Designing a Minibinder Against a Hypocreales Lysophospholipase

A methionine on one strand of the target, a lysophospholipase from Hypocreales, lay amid a patch of valines bordered by loops. A minibinder of 91 residues set two helices against this patch. All structures and outcomes here were predicted by computation, and real binding may differ.

Target sequence: MAARELVVVVLNQTNEELVIDSGSLHLEQGEWMTGTPESHPPEEIRAGESGMWRCRSPHVGAGTAGSVKYRIAGYGPRGKLMFSWDVRYVGPSKFGHGSESDEFTVRVMGGSGRQAVAVFVVGMHSKPYNLRCCR

Starting binder sequence: MSARQMKIILDILKNNVETGNPKEIRQAFEVLKVVTEQFESELATGPPLSEKNKKELVEKASKVADALIENSDIDRDKILAVLEEFIRKVQ

A model of the two together, with the target as the first chain:
Amino acid sequence: MAARELVVVVLNQTNEELVIDSGSLHLEQGEWMTGTPESHPPEEIRAGESGMWRCRSPHVGAGTAGSVKYRIAGYGPRGKLMFSWDVRYVGPSKFGHGSESDEFTVRVMGGSGRQAVAVFVVGMHSKPYNLRCCR
Amino acid sequence: MSARQMKIILDILKNNVETGNPKEIRQAFEVLKVVTEQFESELATGPPLSEKNKKELVEKASKVADALIENSDIDRDKILAVLEEFIRKVQ
Repeated sequence: MAARELVVVVLNQTNEELVIDSGSLHLEQGEWMTGTPESHPPEEIRAGESGMWRCRSPHVGAGTAGSVKYRIAGYGPRGKLMFSWDVRYVGPSKFGHGSESDEFTVRVMGGSGRQAVAVFVVGMHSKPYNLRCCR
Repeated sequence: MSARQMKIILDILKNNVETGNPKEIRQAFEVLKVVTEQFESELATGPPLSEKNKKELVEKASKVADALIENSDIDRDKILAVLEEFIRKVQ
């Protein structure tokens, strides 16, 4: 078992599709858990569904770190979301996130432990309500 | 949240409960609460976990997660039993 393992989960709680931003995927430290299910960020995360990827440290004393962007379909260049992870062998891990559009929110939870799960939740800012959240 | 995704998450959360300190266990249950809510939503629209009581499983997991977030006296063995039941039924 690797010294540090991370599963990243993206919950798409919007009514829009998320599409991976071509060329944005970066694994600065560690390795993908290639050969396992859900090892790499998916091309698309449909509305109301989830994406997952899995990475690990290359050896004891190392962590795993990377970043990826997704575009919100139909929102052009302003619909970008960013997710980053920096799991350290020593010290607290860090998880970054952002949205270029103020219509969408991202928050993160989890990420502790030698085998960690970090969950990014993508949602929409409150607007006059329609019934899409009740699907 | 597919059944496969959920199983991957639950296996890790179980390990975190088995080996973690109190902070790590609480974070595991914050994760559990959010992912079970997502899983319940997808079950309503996806292939059924036939013959399983999906609502009962989600309610058990959420109740345990809420209790741990509030620093209740639910012990580790009870937590692990719920996680193990969930893992078995998701397969």

The binder's first helix laid Ile8 and Ile9 on that methionine, target Met52, and Ile12 on Val7 and Val117. Its second helix placed Val31 and Val34 against target Met109, with polar contacts at either end. Each design was compared with the reference, the best sequence up to that point. Mutations always refer to the binder.

Consider first V34I/V35F, which tended to worsen predicted binding. Ile34 rested on target Met109 as valine had, while Phe35 covered target Val9, Leu11 and Val119, where Val35 had only grazed Val119. Binder Gln38, however, lost its hydrogen bonds to target Gln13 and the Gly48 backbone. The added bulk may have displaced this part of the helix, though neither mutation was tested alone.

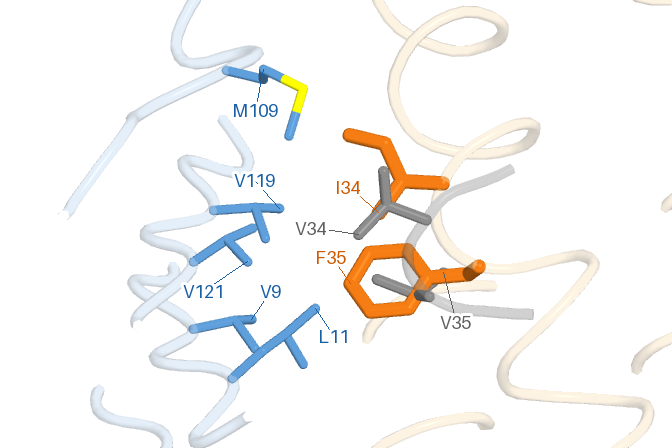
V34I/V35F near target Val9, Leu11, Met109 and Val119, with old side chains in gray, new ones in orange and target residues in blue. Each close-up shows one of several predicted models, with close polar atoms joined by dashes; only those that persist from model to model count as bonds in the text.

It seemed that E51N left predicted affinity where it was. This binder loop position made no lasting contact with the target as glutamate or asparagine, so removing its charge altered nothing evident at the interface.

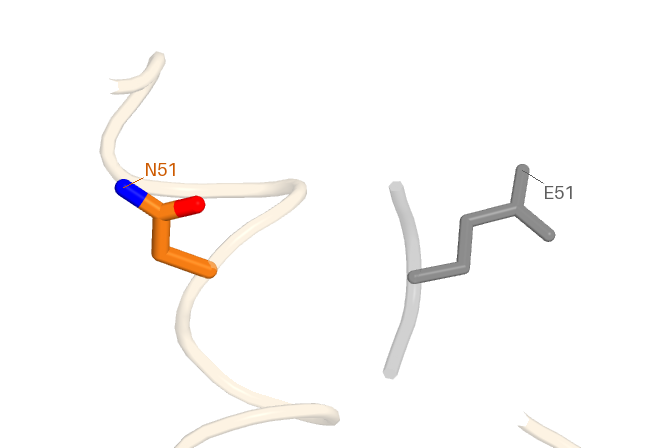
E51N, with the old binder laid onto the new pose and no target residue close enough to draw.

Relative to the reference, F86L appeared to leave modelled complex formation unaffected. Neither the aromatic ring nor the smaller leucine engaged the target from this position in the fourth helix.

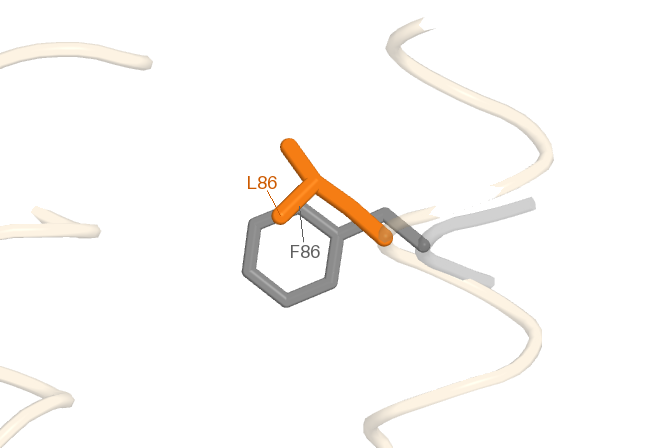
F86L, with no target residue near enough to show.

The next design, N16T, tended to leave predicted binding alone. In the first helix, Asn16 had hydrogen bonded to the backbone of target Gln115. The shorter threonine made no stable contact, and binder Val31 also came away from target Val119. That hydrogen bond was apparently dispensable.

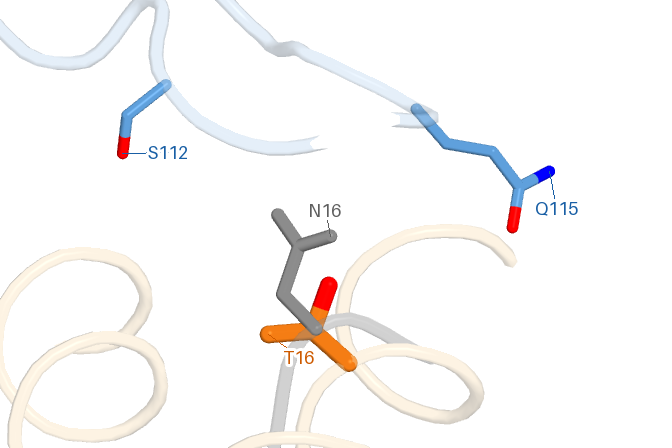
N16T beside target Ser112 and Gln115.

With Q27D, computed affinity seemed to stay level. Gln27, in the second helix, had lain against target Gly110 and hydrogen bonded to Ser112. Aspartate, one carbon shorter, gave up Gly110 but kept the bond to the serine, which may have sufficed.

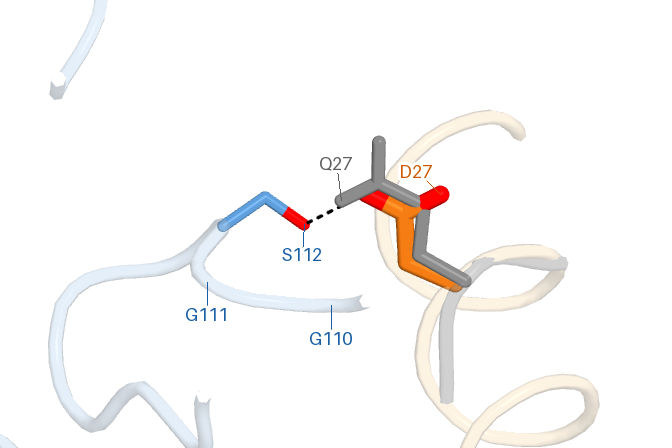
Q27D at the target loop of Gly110, Gly111 and Ser112.

Against the reference, R4K had little effect on predicted complex formation. Arg4, in the first helix, had leaned on target Pro37 and formed a salt bridge with Glu38. Lysine retained only the proline contact. Exposed salt bridges compete with water, which could explain the small cost.

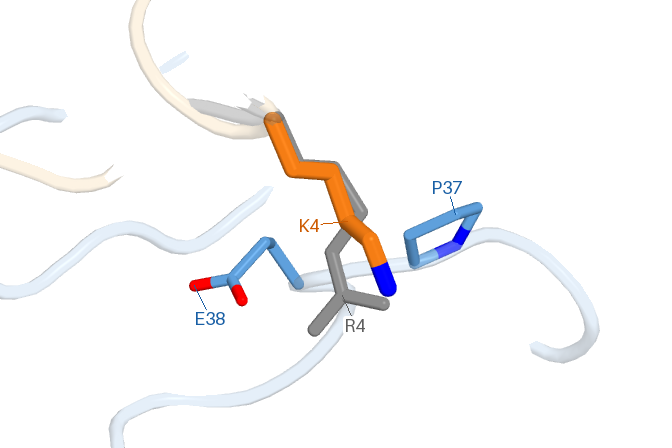
R4K next to target Pro37 and Glu38.

Consider Q27K/E30L, which left expected binding about the same. Like aspartate, Lys27 lost target Gly110 but still hydrogen bonded to Ser112, whose hydroxyl can both donate and accept. Leu30 only brushed target Met109, as Glu30 had, so its hydrophobic surface found little to bury.

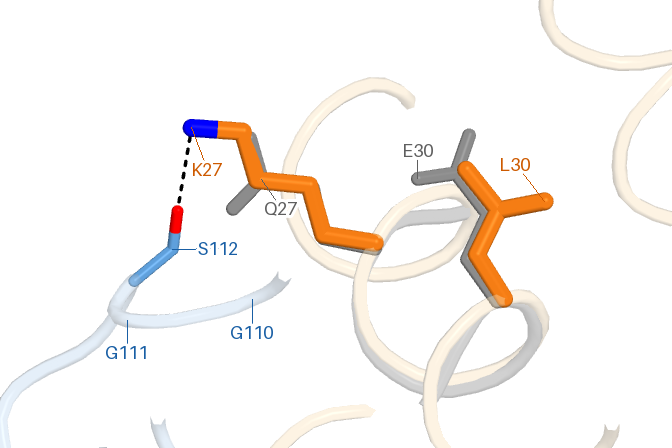
Q27K/E30L, shown with target Gly110, Gly111 and Ser112.

It appeared that Q5M left predicted affinity unchanged. From the first helix, Gln5 had hydrogen bonded to target Glu38 and the Ser50 backbone while touching Met52. Methionine could not keep those bonds but lay along target Glu38, Ser50, Gly51 and Met52, and binder Ile8 lost contact with Glu38. The broader packing perhaps offset the lost polar interactions.

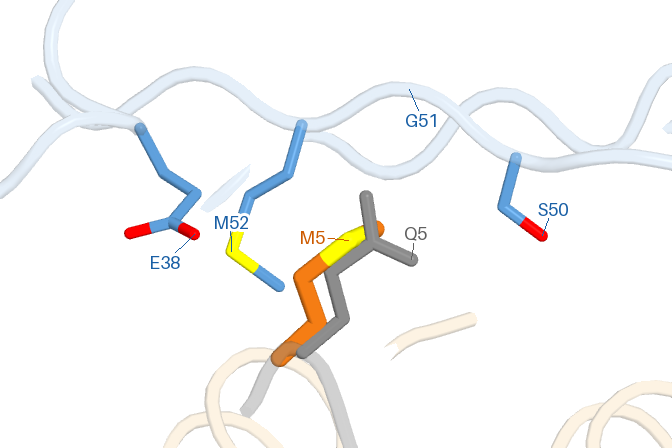
Q5M among target Glu38, Ser50, Gly51 and Met52.

Compared with the reference, I12V/V34N neither favored nor disfavored the modelled complex. The smaller Val12 kept target Gln115 and Val117 but exchanged Val7 for Ala116, while binder Ile8 picked up Val7. Asn34 stayed on target Met109 and added a hydrogen bond to Arg107, and binder Glu30 also settled on Met109. Neighboring side chains thus seemed able to compensate.

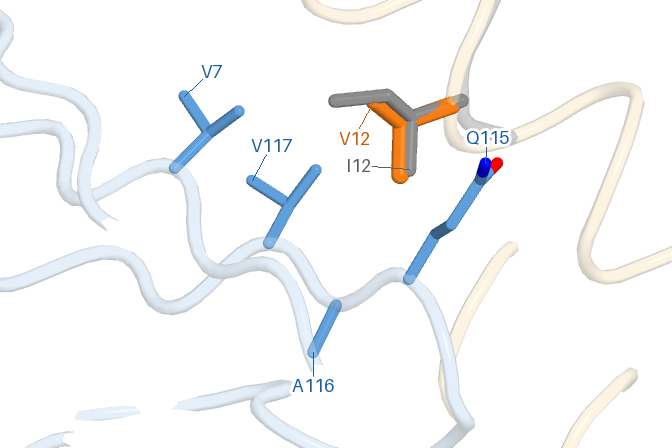
I12V with target Val7, Gln115, Ala116 and Val117.

The mutation E42R tended to leave computed binding as it was. Glu42, in the second helix, had only skimmed target Gly48, Glu49 and Ser50. Arginine lay against Gly48, hydrogen bonded to its backbone and formed a salt bridge with Glu49. The cost of ordering a long, solvated side chain may have cancelled these gains.

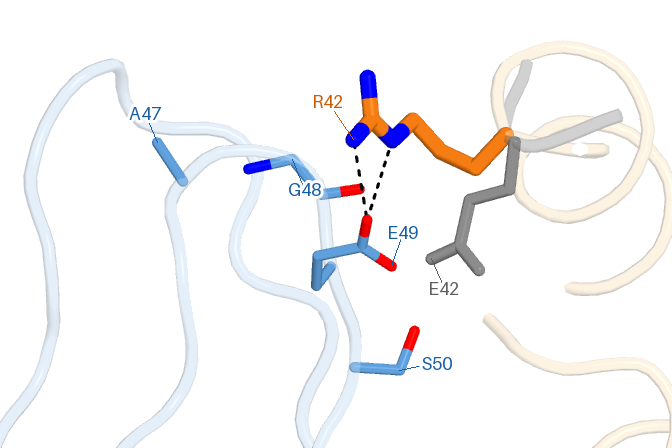
E42R facing target Ala47, Gly48, Glu49 and Ser50.

It seemed that R4T/E30S also held predicted affinity steady. Thr4 lost the salt bridge to target Glu38 and scarcely reached Pro37, while Ser30 remained as marginal to target Met109 as glutamate had been. As with R4K, the salt bridge appeared optional.

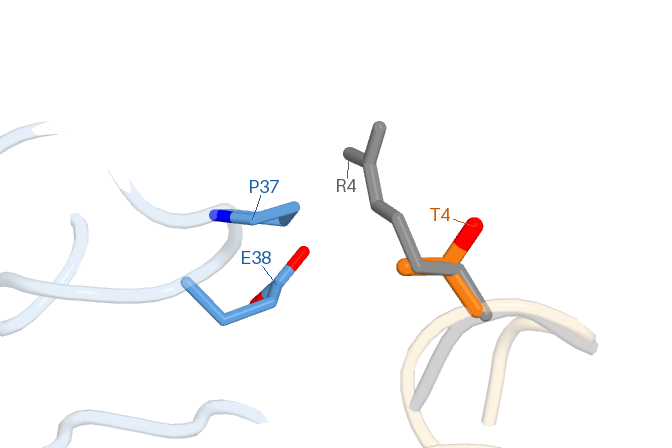
R4T near target Pro37 and Glu38.

Relative to the reference, E24S strongly disfavored predicted complex formation. Glu24, in the second helix, had made only glancing contact with target Ser112 and Gly113, yet with serine the binder could not be placed with confidence. Such slight contacts did not explain so large an effect. The glutamate may have supported the binder's own helix.

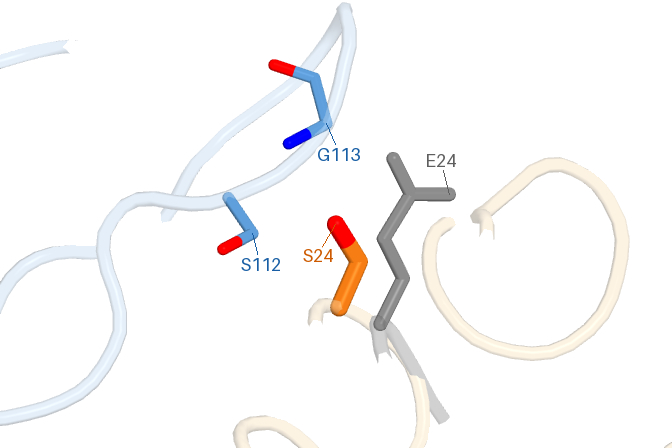
E24S laid onto the earlier design's pose, beside target Ser112 and Gly113.

Consider next L49G/A65L, which tended to improve predicted binding. Position 49 lay in a binder loop and position 65 in the third helix, and neither engaged the target before or after, so the contacts offered no explanation. Glycine can ease a turn and leucine can fill space between helices, so an effect on the fold was plausible, but their contributions were not separated. This design became the reference.

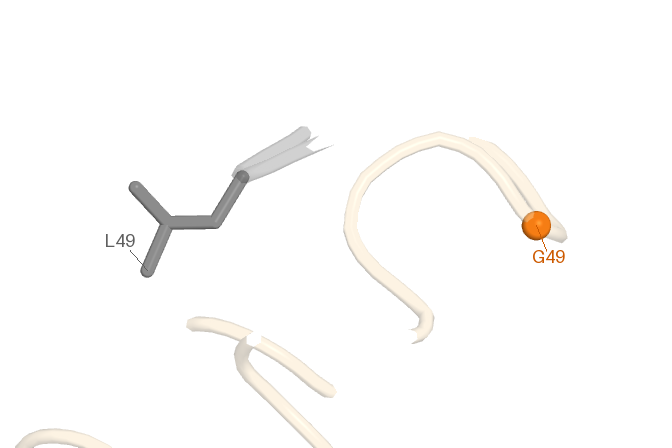
L49G, with the old binder laid onto the new pose and no target residue within drawing range.

On this background, Q27E seemed to leave predicted affinity higher. In the new reference, Gln27 had only hydrogen bonded to target Ser112. Glutamate kept that bond, lay against Gly110 and Ser112, and bonded to the backbone of Gly111 and Ser112. A carboxylate suits backbone amides, and glutamate probably had the reach that aspartate lacked. Elsewhere, binder Met1 gained a backbone hydrogen bond to target Ser50 and binder Glu42 met target Glu49, although binder Val31 left target Val119. The mutation was carried into the reference.

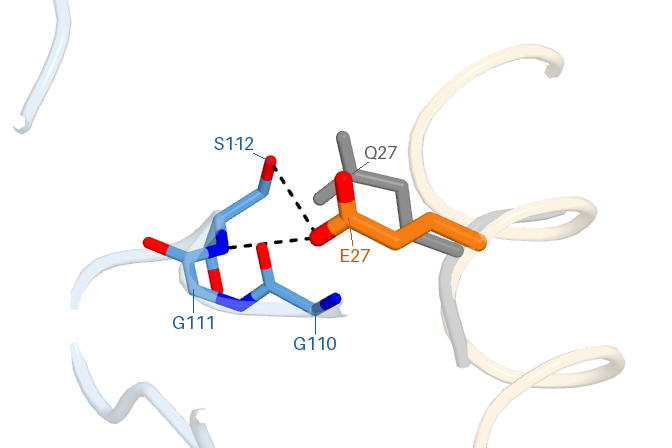
Q27E at target Gly110, Gly111 and Ser112.

Set against this reference, E27M appeared to disfavor the modelled complex. Methionine still rested on target Gly110 and Ser112 but made none of glutamate's hydrogen bonds, suggesting that packing alone was insufficient. Binder Met1 also lost its bond to target Ser50, and binder Glu42 withdrew from target Gly48 and Glu49.

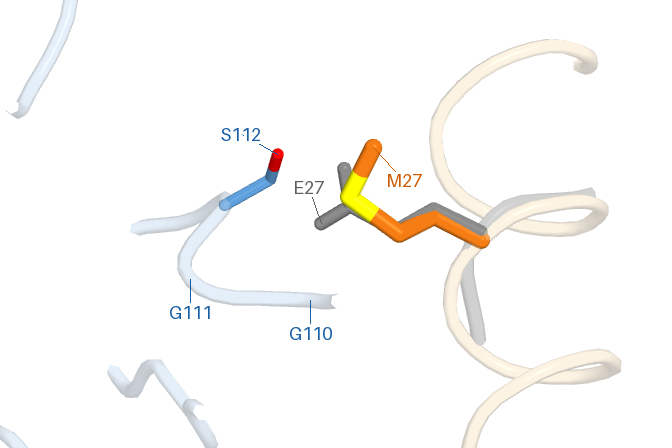
E27M against target Gly110, Gly111 and Ser112.

The pair Q5L/E42Y tended to weaken predicted binding. Leu5 touched target Glu38, Ser50 and Met52 without glutamine's hydrogen bonds, and binder Ile8 lost Glu38. Tyr42 kept target Glu49 but surrendered the Gly48 contact and the Ser50 hydrogen bond that Glu42 made in the reference. Since Q5M had been tolerated, the cause may have been leucine's branching, the tyrosine, or losing both polar links to Ser50 together.

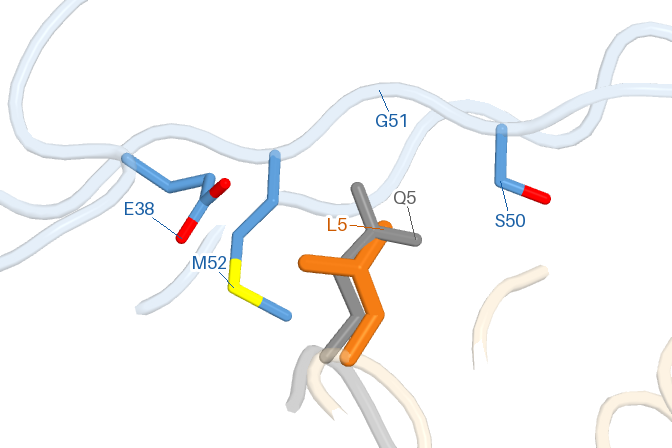
Q5L near target Glu38, Ser50, Gly51 and Met52.

It seemed that E27N left computed affinity lower. The shorter, neutral asparagine kept a hydrogen bond to target Ser112 but lost the backbone bonds and the packing along that loop. Binder Val31 regained target Val119, while binder Glu42 lost target Gly48. Bonding to the serine alone apparently could not match glutamate's hold.

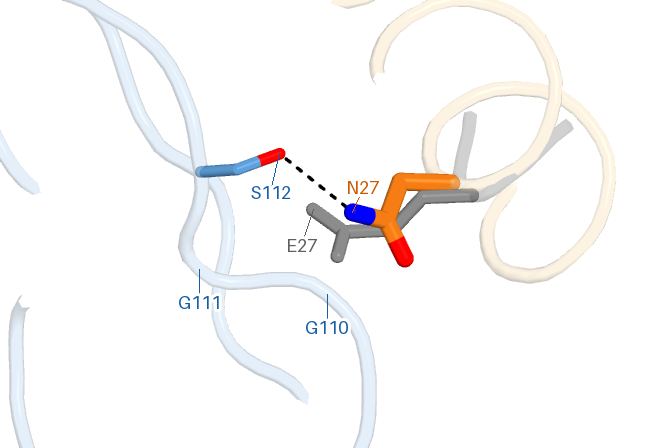
E27N beside target Gly110, Gly111 and Ser112.

The best design overall therefore carried Q27E/L49G/A65L. It was predicted to bind far better than the starting design, with a confidently modelled interface.

Final binder sequence: MSARQMKIILDILKNNVETGNPKEIREAFEVLKVVTEQFESELATGPPGSEKNKKELVEKASKVLDALIENSDIDRDKILAVLEEFIRKVQ

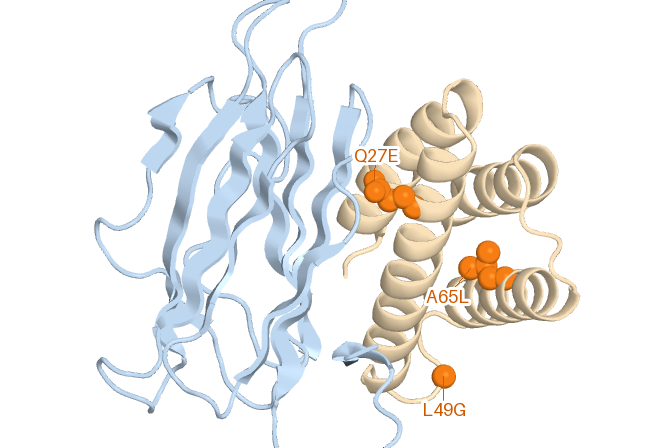
The final complex, with the target in pale blue, the binder in pale orange and side chains that differ from the start as orange spheres.

For this target, the predictions favored a hydrophobic center flanked by polar contacts. Aliphatic side chains at binder positions 8, 9 and 12 covered target Val7, Val9, Met52 and Val117, and valines at 31 and 34 met Met109, although only 12 and 34 were varied. The clearest preference was for glutamate at 27, with the length and charge to engage the backbone of target Gly111 and Ser112. At the opposite edge, binder Gln5, Gln38 and Glu42 supplied hydrogen bonds, while positions 4, 16 and 30 tolerated the substitutions tried.

The predictions also favored keeping Glu24 and the Gly49/Leu65 pair in the binder, despite little or no target contact. They argued against serine at 24, methionine or asparagine in place of Glu27, added bulk at 34 and 35 together, and leucine at 5 combined with tyrosine at 42.